Mutating a minibinder against VirB7

The target is the type IV secretion system putative lipoprotein VirB7.

Target sequence: MKKIIFVAFIALIAAGCQQNNGTTDYKAVRDEVMKFHDVVMGDHSTLVNNQMKLDTLMKDIKGLKTKFPEMDTLKEKQAMLILVNDLSKTEDLMNDWMHKFEPDVTGKSNEVAVQYFKEEKKKIELIDSLYKQEIKLSDDYLGKFKK

Starting binder sequence: DRRRRRRRERRLFFAAFFIYLRYGLDLPLDDLRRIRRIARDEEDARRRLREEIERRGGEPDEDDLRIILALLRRAA

Here is the predicted structure of the unmutated complex.
């Protein structure tokens, strides 16, 4: 009885110490992934709004030319098309990532889950940086036509 | 056009996925479509969304609701 209780108590302490001594808990890495997801979701409306603003300008390029008579219509239409395409590719990457991302790791070891969420963190970090980049590029471009 | 409709449906999926990530709830897309369609203003949409999540056992905070509502908001 004393021997069994002593062994069980040591096993509990060792498990706790292992987690506290730098064994990465997968939940911590998952939380980091979810923080990046939240940031991207907060930016998503701006990305879509910029797509729509560019679409509107392209649809009425003659109206824009009236306001900015010195603009090269062909050059600016090409620039707008490139920006819309790049915003859309960025959105597609996020959509594809969200369809594939599996936050439920029931039945997997902590080590397998940690590696999974570390890999997913790299992906969402890239997507976050692309959102920021394409929003900035499109914001800067759209700023050319504010009077 | 078809791109605008696709973008609106994608935002609906993003909202549903946020709810799944945050609360573990599989909220039907039709329920989110209905909220977006019938809400009179942002406050009404917030109330309806909170009630639907709470009915299913979630406890949404205001930051969560703000993100979800931004995703559900129709483009101008």
């Amino acid at each position: 009885m004393k021997k069994i209780i002593f062994v069980a108590f040591i096993a509990l302490i060792a498990a706790g110490c292992q987690q506290n001594n730098g064994t990465t808990d997968y939940k911590a890495v998952r939380d980091e992934v979810m923080k990046f997801h939240d940031v991207v979701m907060g930016d998503h409306s701006t990305l879509v709004n910029n797509q729509m603003k560019l679409d509107t300008l392209m649809k009425d390029i003659k109206g824009l030319k009236t306001k900015f008579p010195e603009m090269d219509t062909l050059k600016e239409k090409q620039a707008m098309l490139i920006l819309v395409n790049d915003l859309s590719k960025t959105e597609d990457l996020m959509n594809d990532w969200m369809h594939k991302f599996e936050p439920d790791v029931t039945g997997k070891s902590n080590e397998v889950a940690v590696q999974y969420f570390k890999e997913e963190k790299k992906k969402i970090e890239l997507i976050d940086s692309l959102y920021k980049q394409e929003i900035k590029l499109s914001d800067d471009y759209l700023g050319k036509f504010k009077k | 056009d078809r791109r605008r409709r696709r973008r609106r449906e994608r935002r609906l999926f993003f909202a549903a996925f946020f709810i799944y990530l945050r609360y573990g709830l599989d909220l039907p897309l039709d329920d989110l479509r209905r909220i977006r369609r019938i809400a009179r203003d942002e406050e009404d949409a917030r109330r309806r969304l909170r009630e639907e999540i709470e009915r299913r056992g979630g406890e949404p905070d205001e930051d969560d609701l703000r993100i979800i509502l931004a995703l559900l908001r129709r483009a101008a």

All structures and binding effects described here were predicted by computation, and none was measured.

The first variant made the mutations F14->V and A76->V in the starting binder, which served as the parent sequence. F14, on the binder's first helix, lay against target M41, H44, M94, N95 and M98, while the terminal A76 had no lasting contact. Predicted affinity fell sharply, and no reliable complex emerged. Valine probably left much of the ring's methionine-rich site empty, although the mutations were not tested separately.

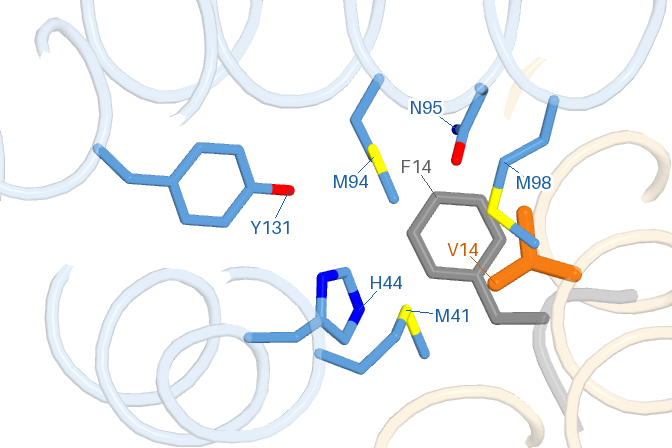
F14->V near target M41, H44, M94, N95 and M98, with the old side chain gray, the new one orange and target residues blue. Dashes in these pictures mark polar contacts in a single prediction; the discussion ignores those that don't recur across predictions.

R10->T and L21->S came next. Binder R10 touched target N95 and formed salt bridges with E91 and D92, and binder L21 rested on target H37, F101 and P103. The pair was predicted to be highly damaging, leaving the binding mode undefined. Losing the charge pairing, the nonpolar contact or both could account for this.

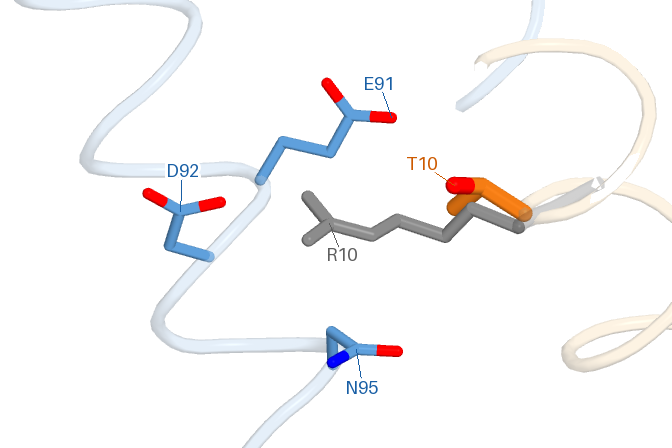
R10->T laid onto the parent's pose, near target E91, D92 and N95.

Another variant combined R11->I with R22->N. Binder R11 only grazed target H44 and V48, whereas R22 paired with target D38. The calculation strongly disfavored it and found no convincing placement. Neutral asparagine cannot keep a salt bridge, but the branched isoleucine may also have fitted poorly.

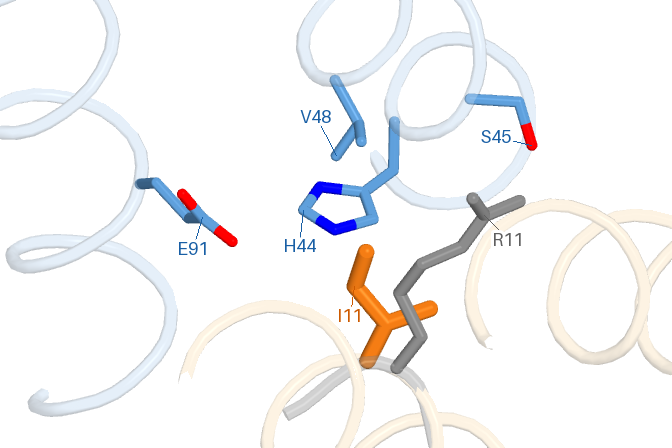
R11->I laid onto the parent's pose, near target H44, S45, V48 and E91.

F14->M and F18->L replaced the binder ring beside target M41, M94 and M98 and the ring against target H37. This variant underperformed badly in silico, with no dependable bound structure. Both replacements were hydrophobic, which suggests that flat shape or size mattered at one or both positions.

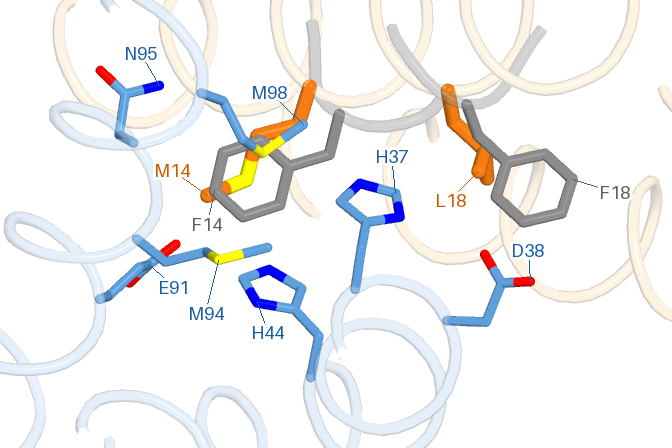
F14->M and F18->L near target H37, D38, H44, M94, N95 and M98.

R11->W alone changed the binder arginine that brushed target H44 and V48. It was computed to be very unfavorable, and the binder's position became uncertain. A light contact need not mean spare room: the rigid indole may have crowded the interface, or the charge may have been missed.

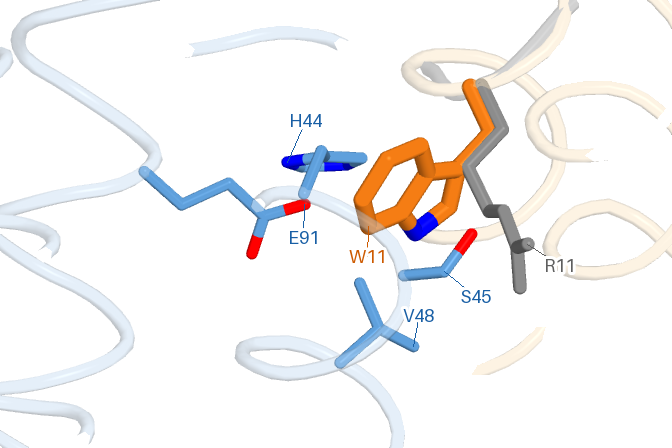
R11->W laid onto the parent's pose, near target H44, S45, V48 and E91.

F17->V and Y20->H altered the binder residues covering target M98 and F101, and target P103, respectively. Predicted affinity dropped steeply, and the complex could not be modelled with confidence. Smaller side chains probably covered this nonpolar patch less well, though their separate effects are unknown.

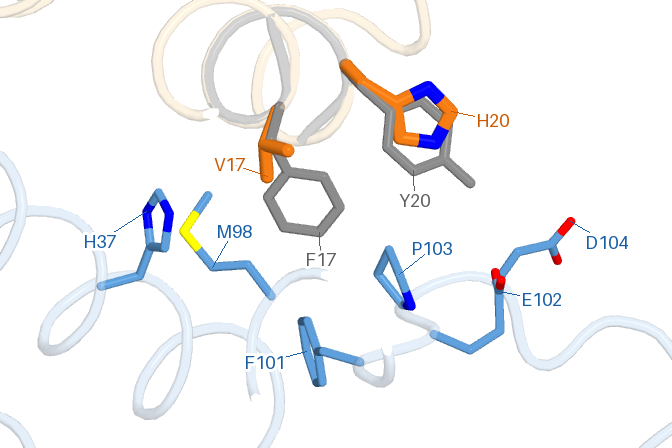
F17->V and Y20->H laid onto the parent's pose, near target M98, F101 and P103.

R11->K was then paired with L71->M. Binder R11 skimmed target H44 and V48, and L71, on the binder's fourth helix, leaned on target M41 and H44. The pair was predicted to be tolerated, with no clear gain, so the parent sequence stayed. K11 sat more firmly against target H44 and V48, M71 kept the leucine's partners, and binder F18 and I67 reached target M41. Both substitutions preserved the side chain's general chemistry, perhaps explaining the unchanged result.

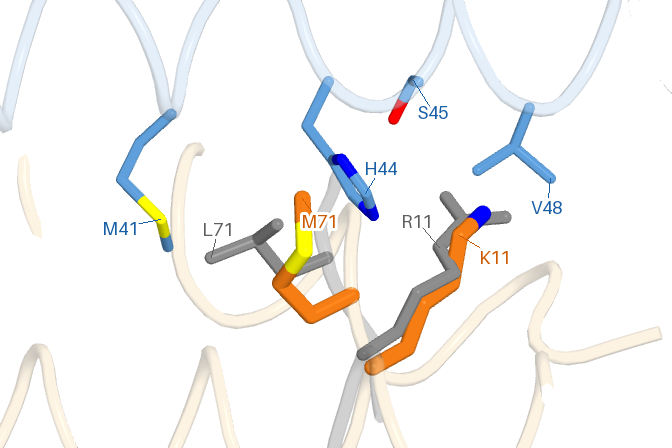
L71->M and R11->K near target M41, H44, S45 and V48.

The next variant carried R7->F and A75->Y. Binder R7 touched target Q51 and formed a salt bridge with D55, while binder A75 met target M52. Predicted affinity held level, and neither mutation was kept. F7 contacted target V48, Q51, M52 and E91, and Y75 hydrogen-bonded to target S45 while lying along V48, N49 and M52. The added contacts may only have offset the lost salt bridge.

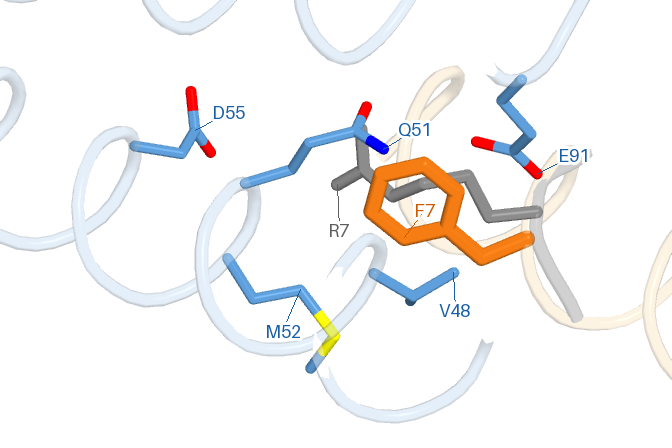
R7->F near target V48, Q51, M52, D55 and E91.

F17->T, on its own, replaced the binder ring lying against target M98 and F101. The calculation disfavored it heavily and gave no trustworthy complex. Threonine, like the valine tried earlier, is short and branched near the backbone, so it probably could not reach across this patch and may have weakened the helix.

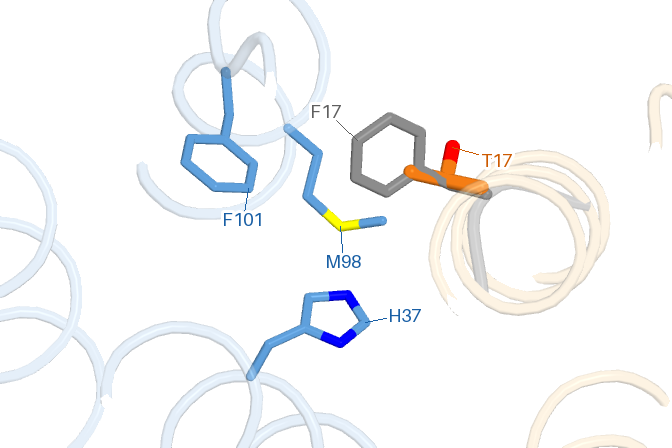
F17->T laid onto the parent's pose, near target H37, M98 and F101.

F18->L returned alongside A75->S, changing the binder's contacts with target H37 and M52, respectively. The combination was predicted to be severely damaging, with no settled binding mode. Both variants containing L18 had now fared poorly, hinting that the ring mattered, but each also carried another mutation.

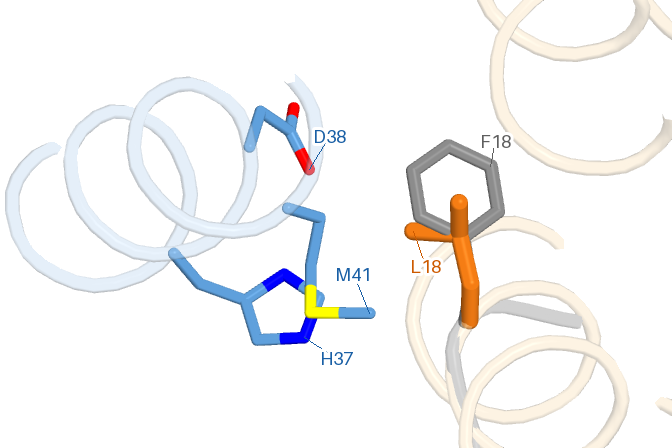
F18->L near target H37, D38 and M41.

A70->G and R74->A both lay in the binder's fourth helix. A70 made a backbone hydrogen bond to target S45, and R74 had no consistent partner. Predicted affinity rose substantially, and this variant became the parent sequence. The binder shifted, with A74 settling against target S45 and V48 and G70 only just reaching S45. Binder R11 gained contact with target V48 and a salt bridge to E91, while binder R10 lost E91 and binder R7 lost D55. Smaller residues plausibly let the helix seat better, though neither mutation can be credited alone.

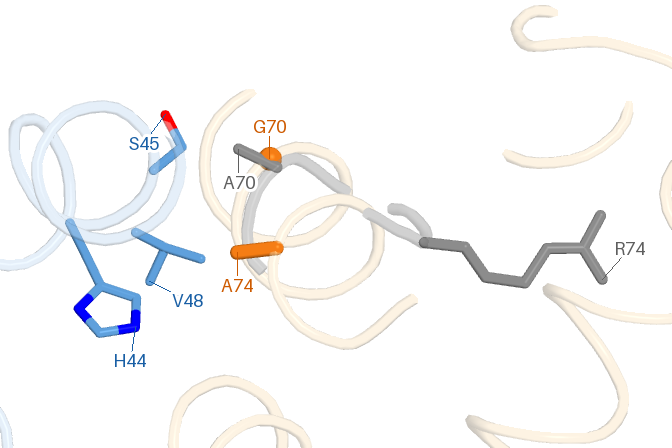
R74->A and A70->G near target H44, S45 and V48, with the old binder laid onto the new pose.

On this new parent, R22->K changed the binder residue paired with target D38. It outperformed the parent in silico and was carried forward. K22 kept the salt bridge, and binder F18 now also touched target D38. Lysine's smaller charged tip may have allowed a closer fit.

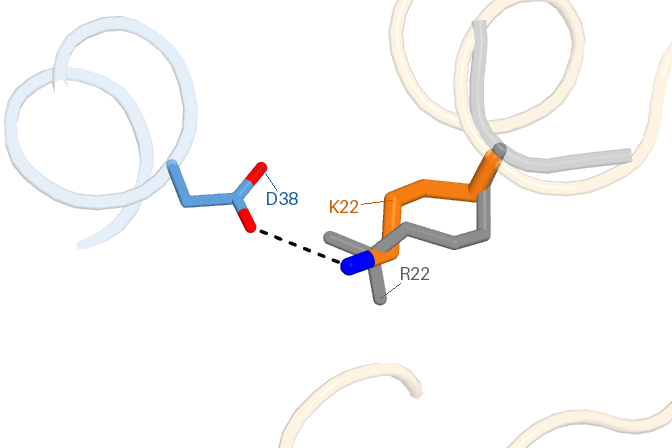
R22->K beside target D38.

L27->V changed a binder loop residue with no persistent target contact. The calculation was indifferent to it, and the parent sequence was retained. Valine also stayed clear of the target, which likely explains the lack of effect.

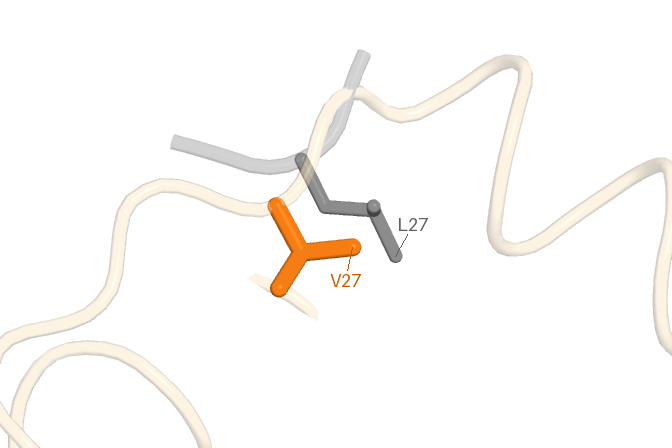
L27->V, with no target residue close enough to be drawn.

L71->M was now tried alone, where the binder leucine still touched target M41 and H44. Predicted affinity fell a long way. M71 kept target M41 but lost H44. Since the same mutation had been tolerated earlier, its effect apparently depended on context: the shifted pose may have needed leucine's shape, or K11 may previously have compensated.

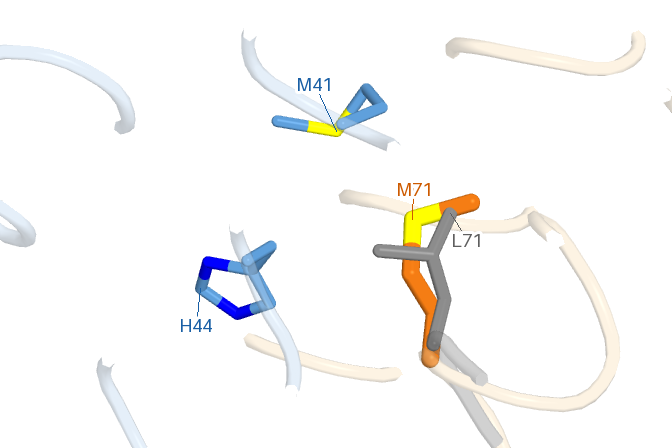
L71->M near target M41 and H44.

F14->W enlarged the binder ring nestled among target M41, H44, M94, N95 and M98. This was computed to be strongly unfavorable, and no credible complex remained. Together with the valine and methionine variants, it suggests a site closely matched to phenylalanine, which tryptophan would overfill.

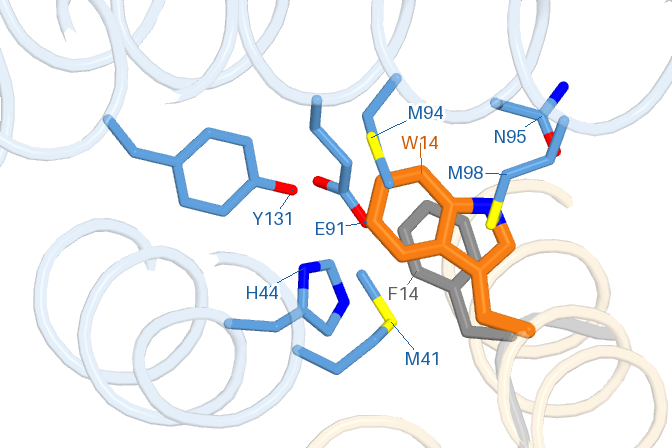
F14->W laid onto the parent's pose, near target M41, H44, M94, N95 and M98.

R3->E reversed a charge near the binder's N-terminus, where the arginine had no regular target partner. Predicted affinity was essentially unchanged, and the mutation was not adopted. Glutamate found no partner either, so the charge here probably mattered little.

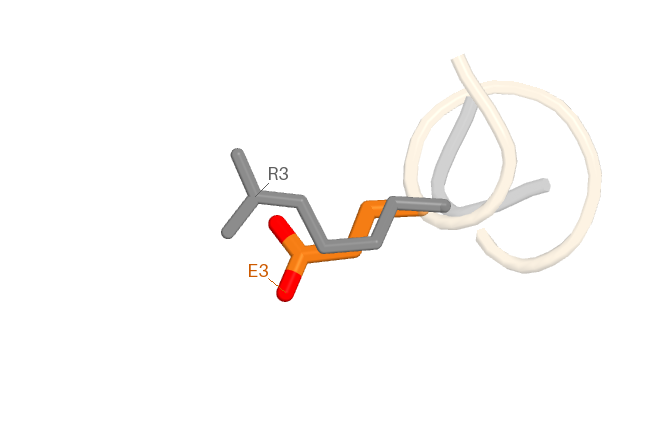
R3->E, with no target residue close enough to be drawn.

R10->Q was combined with A45->L. By now, binder R10 formed a salt bridge only with target D92, and A45, in the binder's third helix, made no sustained target contact. The pair was predicted to be advantageous, and both mutations were kept. Q10 lay against target N95, and L45 remained off the interface. Binder R7 gained a hydrogen bond to target S88 and a salt bridge with E91. Removing a neighboring positive charge may have freed R7 to engage this acidic patch, but an effect of L45 on the binder's fold cannot be excluded.

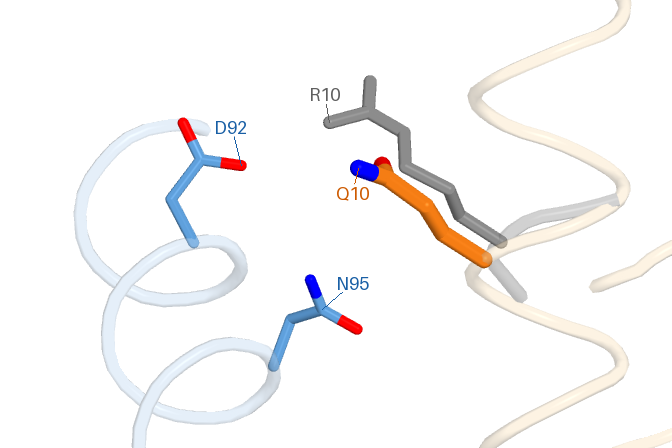
R10->Q near target D92 and N95.

That last variant was the best overall. Carrying R10->Q, R22->K, A45->L, A70->G and R74->A, it far outperformed the starting binder in silico and had a confidently predicted interface.

Final binder sequence: DRRRRRRREQRLFFAAFFIYLKYGLDLPLDDLRRIRRIARDEEDLRRRLREEIERRGGEPDEDDLRIILGLLRAAA

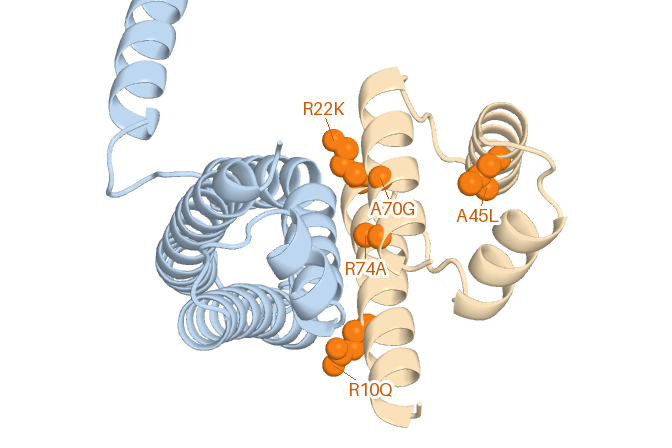
The final complex, with the target pale blue, the binder pale orange and side chains that differ from the start shown as orange spheres.

For this target, the predictions favor a closely fitted hydrophobic face on the binder's first helix. F14 sits among target M41, H44, M94, N95 and M98, and F17 covers target H37, M98 and F101. Both appear to need phenylalanine. Binder F18 and L21 extend the face over target M34, H37, D38, M41, F101 and P103, though they were only changed in pairs. Binder F13 and Y20 add contacts with target M98, H99 and P103.

Around this face, the predictions favor positive charges facing the target's acids: binder R7 at E91 and D92, R11 at E91, and K22 at D38, with neutral glutamine suiting position 10. On the fourth helix, they favor small residues at 70 and 74 near target S45 and V48, and leucine at 71 against target M41 and H44. They argue against tryptophan at 11 or 14, short side chains at 14 or 17, and assuming that a mutation tolerated in one pose will be tolerated in another.